Minibinder mutations against a probable nicotinate-nucleotide adenylyltransferase

The target was a probable nicotinate-nucleotide adenylyltransferase from Actinomycetota.

Target sequence: MGRARRRIGVLGGTFDPIHLGHLVAACEVRHRLALDELIFVPTGEPWQKQDRQVTAAEDRYIMTLLATDRSTFGVSRVDIDRTGPTFTVDTLRDLHAQHDPADLFFITGADTLAGLPTWREPDVLLELAHMVAVTRPGHELDAAPLPPSALTTVEIPGVDISSTICRERVARGEPIDYLVPAAVVEYIGKHQLYR

Starting binder: SNFRGDSRSKNSKAPSKEEMETTLELFKYMDERGGQGSPELYQKTLKEFQEKKGLSDDEMDEVEDMYLQ

Co-folded model of the target and the binder:
Amino acid sequence: MGRARRRIGVLGGTFDPIHLGHLVAACEVRHRLALDELIFVPTGEPWQKQDRQVTAAEDRYIMTLLATDRSTFGVSRVDIDRTGPTFTVDTLRDLHAQHDPADLFFITGADTLAGLPTWREPDVLLELAHMVAVTRPGHELDAAPLPPSALTTVEIPGVDISSTICRERVARGEPIDYLVPAAVVEYIGKHQLYR
Amino acid sequence: SNFRGDSRSKNSKAPSKEEMETTLELFKYMDERGGQGSPELYQKTLKEFQEKKGLSDDEMDEVEDMYLQ
Repeated sequence: MGRARRRIGVLGGTFDPIHLGHLVAACEVRHRLALDELIFVPTGEPWQKQDRQVTAAEDRYIMTLLATDRSTFGVSRVDIDRTGPTFTVDTLRDLHAQHDPADLFFITGADTLAGLPTWREPDVLLELAHMVAVTRPGHELDAAPLPPSALTTVEIPGVDISSTICRERVARGEPIDYLVPAAVVEYIGKHQLYR
Repeated sequence: SNFRGDSRSKNSKAPSKEEMETTLELFKYMDERGGQGSPELYQKTLKEFQEKKGLSDDEMDEVEDMYLQ
């Protein structure tokens, strides 16, 4: 019998640290879109000036691996291994080359997608992937200026966890158990991150 | 926020027409000057653009966030 193309979600983020909010969103989108797999893509080293020092990309990558170790989620190094600033089209181009034949689903916030006409090479980006806008319950956002065939909106469970809160709690000596996976808590402690 | 492309600014809203036009101008400005050649050249080029356009730091942050999508 002929095989449908694999359906692969792409979820980028800094993941400093990855936390249960990220994992919940990944699970919901994978389920709602019947994805065959979902790949986390940690960002590389930032070129932008930062209000704080961002944790090294290798640490963020390892924490993401640890968070997904007993799951079927993938983690990709395509953005960490690239020199220079990374544009979304670069991420998708690399993943397309690695996974073709597959249908890619780029997952990000709905308000972020509203700016898509200004992104690098938006026509190429839309050829490489279907856009998935995530929203929180009770938040209705204007859709990106895209045809319905190119965009899907997914409402995800609202989990009030952020990487900033996790980092601040560690800095204050407060627990982050159950905000991040246990292996990530252990890694943060061992490497004295966020202190 | 939690996803790649989230703004560094505290404003989480759709960009205005002016912000989008300014971002497209930044692409042209960067391309003309090779501003993506190194982190140092990138920051220098970004600052020159900010000064040329008379943008506040907050306005520049919004434009930069869109530029790096």

All structures and binding outcomes here were predicted by a computer model, not measured.

1. Tyr67→Arg/Gln69→Phe. In the starting binder, Tyr67 in helix 3 lay against target Phe87, while the terminal Gln69 touched target Trp119 and hydrogen-bonded through its backbone to target Thr88. Predicted affinity fell, and the starting design remained the incumbent. The model could not place the variant reliably, leaving no contacts to explain the decline.

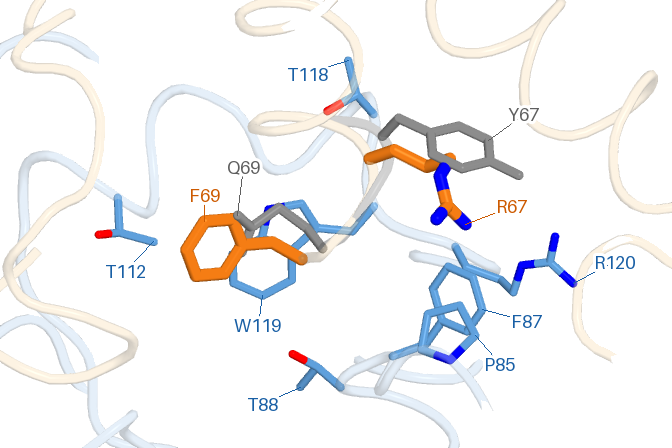
Tyr67→Arg/Gln69→Phe, with old side chains gray, new ones orange and target residues, including Phe87, Thr88 and Trp119, blue. Each close-up shows one of several predicted models, with close polar atoms joined by dashes; only those that persist from model to model count as bonds in the text.

2. Phe27→His. Binder Phe27, in helix 1, rested against target Arg120. Computed binding went up sharply, and the variant became the incumbent. His27 kept that contact and added a hydrogen bond to the backbone of target Thr118. Histidine probably suited the site because it offers a flat ring along with hydrogen-bonding nitrogens, which phenylalanine lacks.

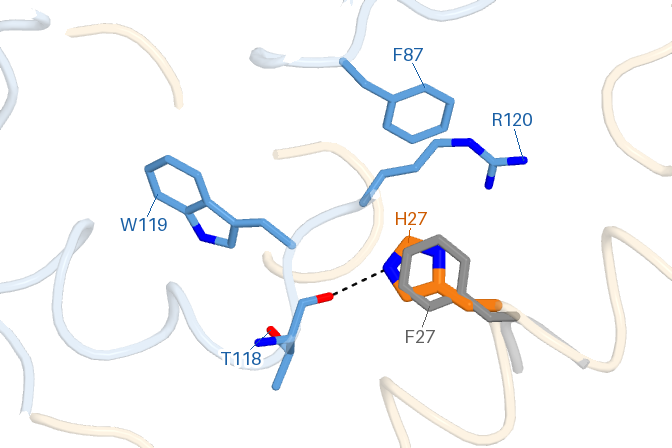
Phe27→His with target Thr118, Trp119 and Arg120.

3. Arg4→Thr. From the binder's N-terminal loop, Arg4 formed a salt bridge with target Asp79 and hydrogen bonds with target Thr91 and Gly12. Predicted affinity held level, and the mutation was dropped. The binder shifted, bringing Thr4 against target His19 and His22, and its Phe3 against His22. These contacts may have offset the lost polar ones.

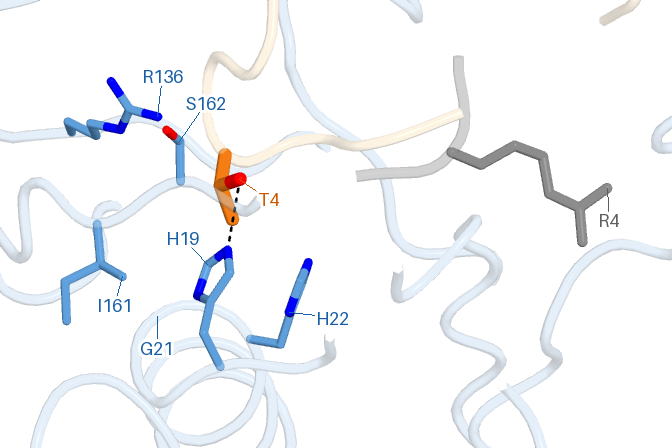
Arg4→Thr with target His19 and His22, the old binder overlaid on the new pose.

4. Asp6→Leu/Gln69→Ser. Binder loop residue Asp6 grazed target Thr14, and Gln69 met target Thr88 and Trp119. Computed binding was essentially unchanged, so the incumbent stayed. Leu6 found no lasting partner, and binder Arg4 lost its hydrogen bonds to target Gly12 and Thr91. Ser69 preserved the glutamine's contacts, probably because the hydrogen bonds there used the main chain.

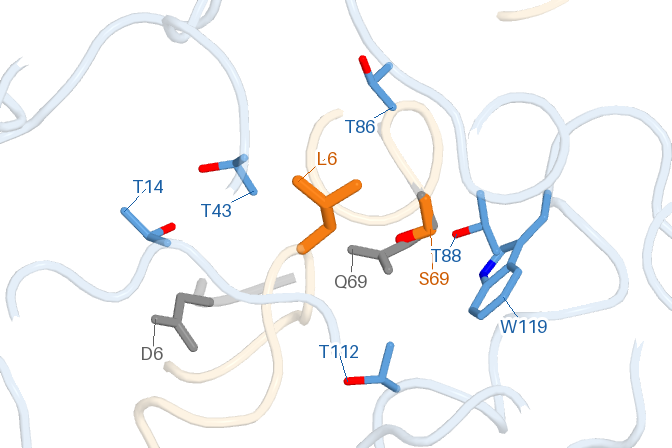
Asp6→Leu/Gln69→Ser with target Thr14, Thr88 and Trp119.

5. Gly37→Leu. Gly37, in the loop between the binder's first two helices, only brushed target Trp47. The mutation was computed to be neutral and was not kept. Leu37 also stayed at the margin, apparently with little to bury itself against. Elsewhere, binder Tyr42 gained contact with target Gln48, while binder Gln36 left target Pro85.

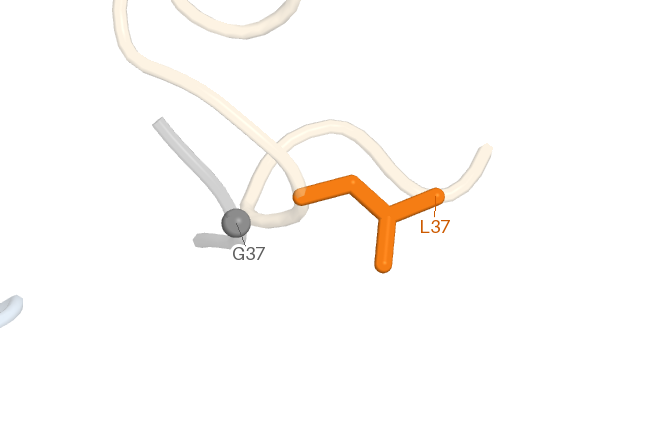
Gly37→Leu, with no target residue near enough to be drawn.

6. Tyr67→Asp/Gln69→Tyr. At the binder's C-terminal end, Tyr67 leaned on target Phe87, and Gln69 engaged target Thr88 and Trp119. By the model, this variant was far less likely to bind than the incumbent, and it was discarded. No dependable pose emerged. Putting a charge beside Phe87 or crowding the terminus could have been responsible, but the two effects were not separated.

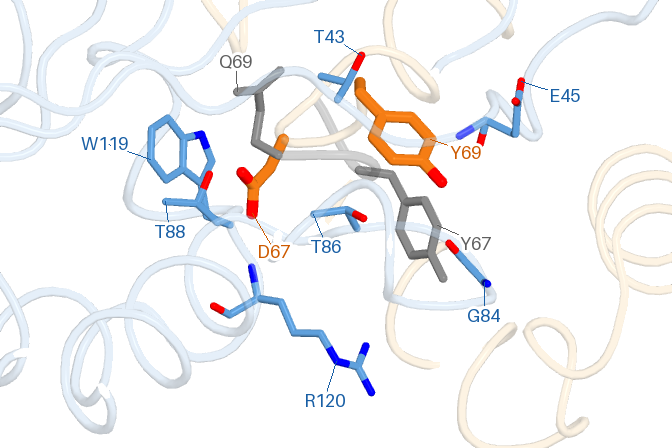
Tyr67→Asp/Gln69→Tyr overlaid on the earlier design's pose, with target Thr86, Thr88, Trp119 and Arg120.

7. Phe3→Tyr/Arg8→Gln. In the binder's N-terminal loop, Phe3 nestled among target Leu11, Ala25, Thr108 and Val134, and Arg8 lay against the similarly charged target Lys49. Predicted affinity hardly moved, and neither mutation was retained. In a shifted pose, Tyr3 met target His22, Ala25 and Ile156, while Gln8 hydrogen-bonded to target Ser162. Relief of charge repulsion may have balanced the ring's displacement.

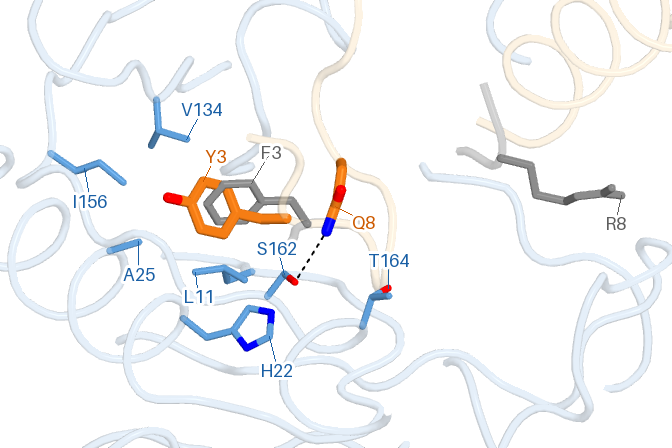
Phe3→Tyr/Arg8→Gln with target His22, Ala25, Ile156 and Ser162.

8. Pro39→Arg/Glu64→Ala. Binder Pro39, in helix 2, touched target Trp47, and Glu64, in helix 3, touched target Gln48. The pair was computed to be neutral, leaving the incumbent in place. Arg39 stayed against Trp47 and hydrogen-bonded to the backbone of target Pro46, and binder Leu68 also reached Trp47. Ala64 had no stable contact, so gains and losses may have cancelled.

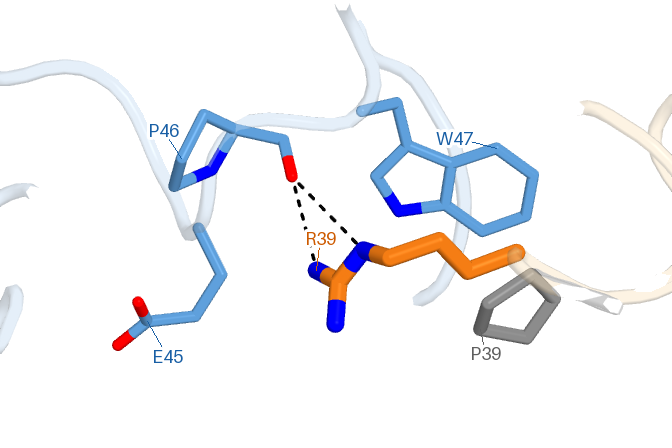
Pro39→Arg with target Glu45, Pro46 and Trp47.

9. Ser38→Leu. Just before the binder's helix 2, Ser38 made glancing contact with target Trp47. Computed binding stayed about the same, and serine was kept. Leu38 likewise only skimmed Trp47, suggesting a peripheral position. New contacts from binder Arg8 to target Gln50 and from binder Gln43 to target Lys49 brought no evident benefit.

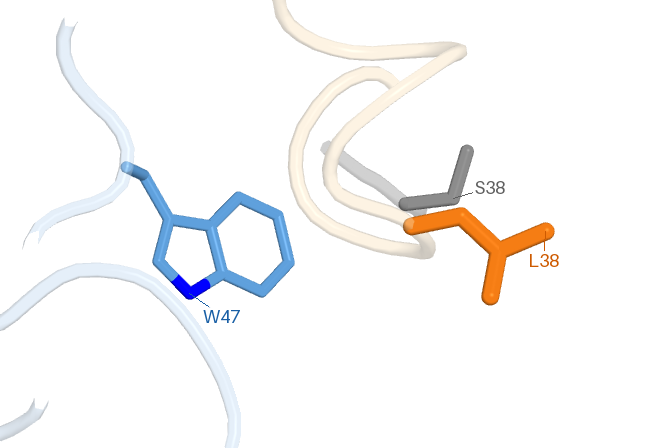
Ser38→Leu with target Trp47.

10. Asn2→Leu/Arg4→Phe. In the binder's N-terminal loop, Asn2 hydrogen-bonded to target His19 and His22, and Arg4 engaged target Gly12, Asp79 and Thr91. The model found the variant about as likely to bind as the incumbent, which stayed. The pose changed, leaving Leu2 without a regular partner and Phe4 against target Gly21, Arg136 and Ile156. The loop seemed able to trade polar bonds for packing.

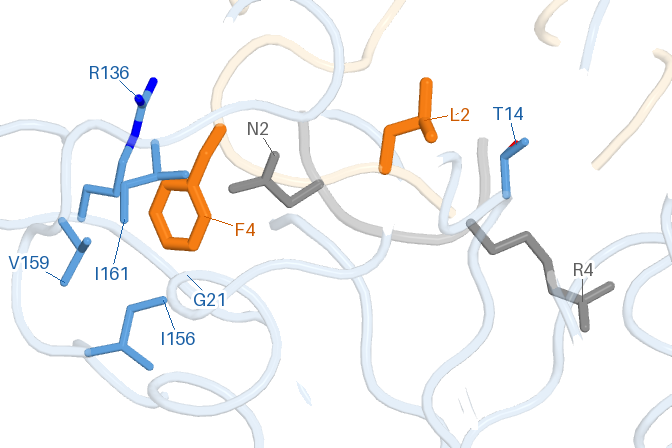
Asn2→Leu/Arg4→Phe with target Gly21, Arg136 and Ile156, the old binder overlaid on the new pose.

11. Ser1→Ile/Pro39→Lys. The binder's first residue had no persistent target contact, while Pro39 sat against target Trp47. Predicted affinity rose, and both mutations entered the incumbent. Ile1 packed against target Arg136 and Ile156. Lys39 kept the Trp47 contact, formed a salt bridge with target Glu45 and hydrogen-bonded to the backbone of target Pro46. The backbones of binder Phe3 and Arg4 gained bonds to target Thr14, although some contacts were lost, including Arg4's bond to target Gly12. Either the nonpolar packing or the charge pairing could have helped.

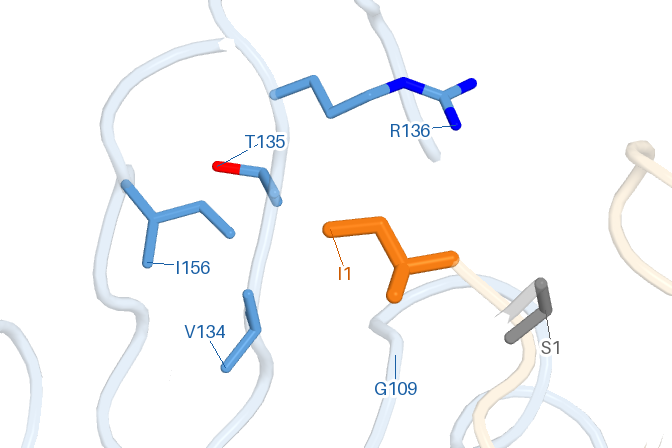
Ser1→Ile with target Val134, Arg136 and Ile156.

12. Pro15→His/Gln69→Glu. Binder Pro15, in the loop before helix 1, lay on target Ala114, and Gln69 contacted target Thr88, Thr112 and Trp119. The pair was computed to be unfavorable and was rejected. Glu69 kept those contacts, but His15 only grazed target Asp111 and Gly115, and binder Glu64 lost a hydrogen bond to the backbone of target Lys49. Losing proline's packing and rigidity was a plausible cause, though the added charge could also have mattered.

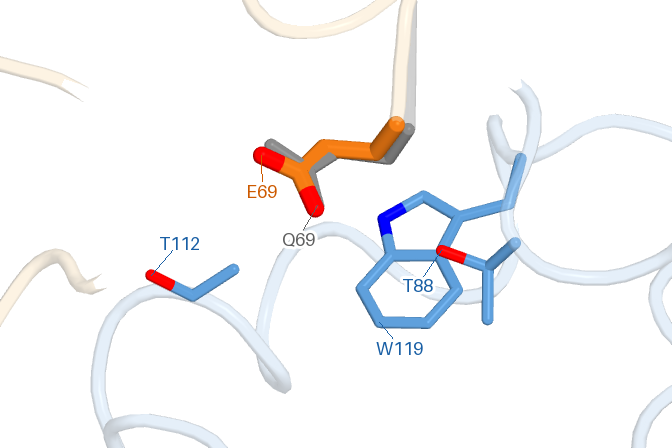
Gln69→Glu with target Thr88, Thr112 and Trp119.

13. Leu46→Met/Met66→Leu. Binder Leu46, in helix 2, made no sustained target contact, and Met66, in helix 3, lightly touched target Gly115, Thr118 and Trp119. Computed binding went up, making this the incumbent. Neither new residue gained a contact. Elsewhere, binder Pro15, Gln36 and Tyr42 reached target Gly115, Pro85 and Gln48, respectively, while binder Lys39 lost its polar bonds and Glu64 left Gln48. The helices may have settled differently, but the contacts gave no clear explanation.

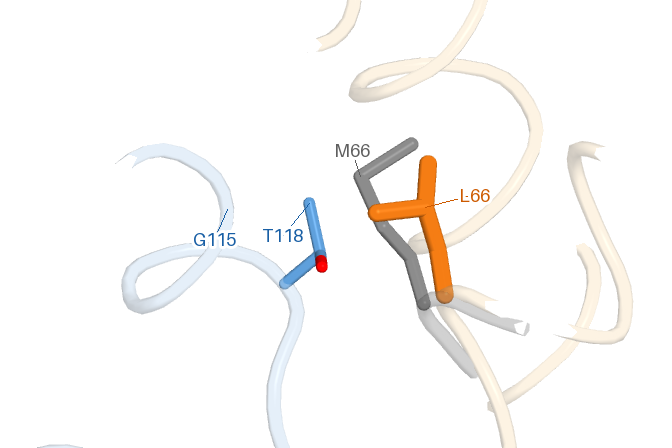
Met66→Leu with target Gly115 and Thr118.

14. Ile1→Ser/His27→Phe. Binder Ile1 lay against target Arg136 and Ile156, while His27 touched target Arg120 and bonded to the backbone of target Thr118. Predicted affinity fell steeply, and the incumbent stood. Ser1 merely brushed target His19 and His22, and Phe27 kept the Arg120 contact without the hydrogen bond. Trial 2 suggested that losing histidine accounted for much of the fall, though isoleucine's share was not isolated.

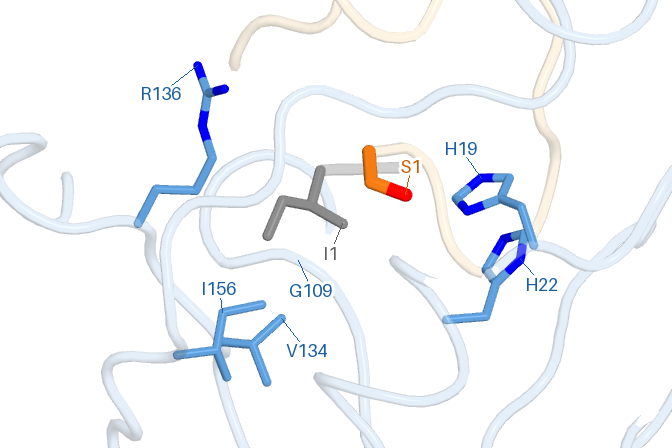
Ile1→Ser with target His19, His22, Arg136 and Ile156.

15. Gln69→Thr. The binder's last residue hydrogen-bonded to target Thr88 and rested on target Trp119. There was no appreciable change in computed binding, so glutamine remained. Thr69 made the same contacts, again suggesting that they depended on the backbone more than on glutamine's side chain.

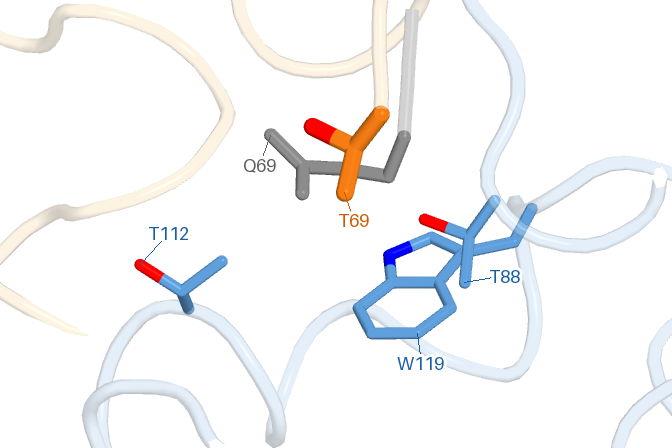
Gln69→Thr with target Thr88, Thr112 and Trp119.

16. Asp31→Gly/Tyr67→Arg. Binder Asp31, in helix 1, formed a salt bridge with target Arg120, and Tyr67 lay against target Phe87. The combination was computed to be strongly unfavorable and was dropped. Gly31 lost the bridge, while Arg67 still reached Phe87 but brought a positive charge close to Arg120. Exchanging attraction for repulsion probably hurt, and glycine may also have loosened the helix.

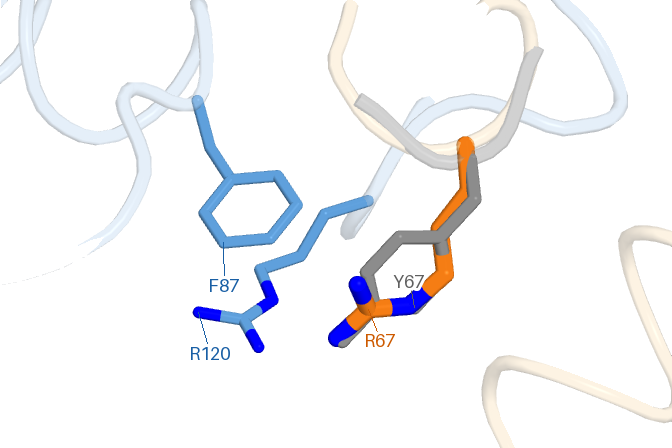
Tyr67→Arg with target Phe87 and Arg120.

The best design was the incumbent from trial 13, carrying Ser1→Ile/Phe27→His/Pro39→Lys/Leu46→Met/Met66→Leu. By the model, it was far more likely to bind than the starting design, and its interface was predicted with confidence.

Final binder: INFRGDSRSKNSKAPSKEEMETTLELHKYMDERGGQGSKELYQKTMKEFQEKKGLSDDEMDEVEDLYLQ

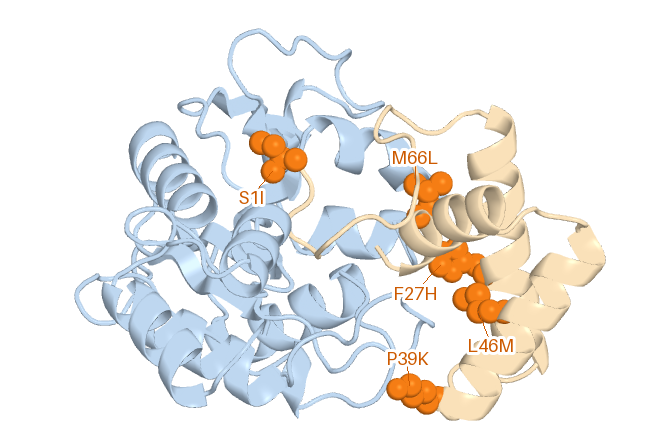
The whole final complex, with the target pale blue, the binder pale orange and side chains that differ from the start as orange spheres.

The predictions most clearly favored histidine at binder position 27, where a ring could both lie against target Arg120 and hydrogen-bond to the backbone of target Thr118. Nearby, the best design kept an acidic Asp31 for Arg120, an aromatic Tyr67 for target Phe87, and Pro15, Met20, Thr23 and Leu24 for packing along the target from Ala114 to Thr118.

At the binder's N-terminus, the favored design placed nonpolar Ile1 against target Arg136 and Ile156, and Phe3 against target Leu11, His22 and Val134, while its Asp6 paired with target Arg52 and Arg167. This loop tolerated several substitutions, often with a change of pose. Binder Lys39, Tyr42, Gln43 and Leu68 covered target Trp47 and Gln48, and position 69 held target Thr88 through its backbone, accepting serine or threonine as well as glutamine. Ile1/Lys39 and Met46/Leu66 were supported only as pairs.

The predictions disfavored variants with a charge at binder position 67, an aromatic residue or glutamate at 69, or the loss of Pro15 or Asp31, although each of these came with a second mutation. Leucine at the peripheral positions 37 and 38 brought no predicted gain.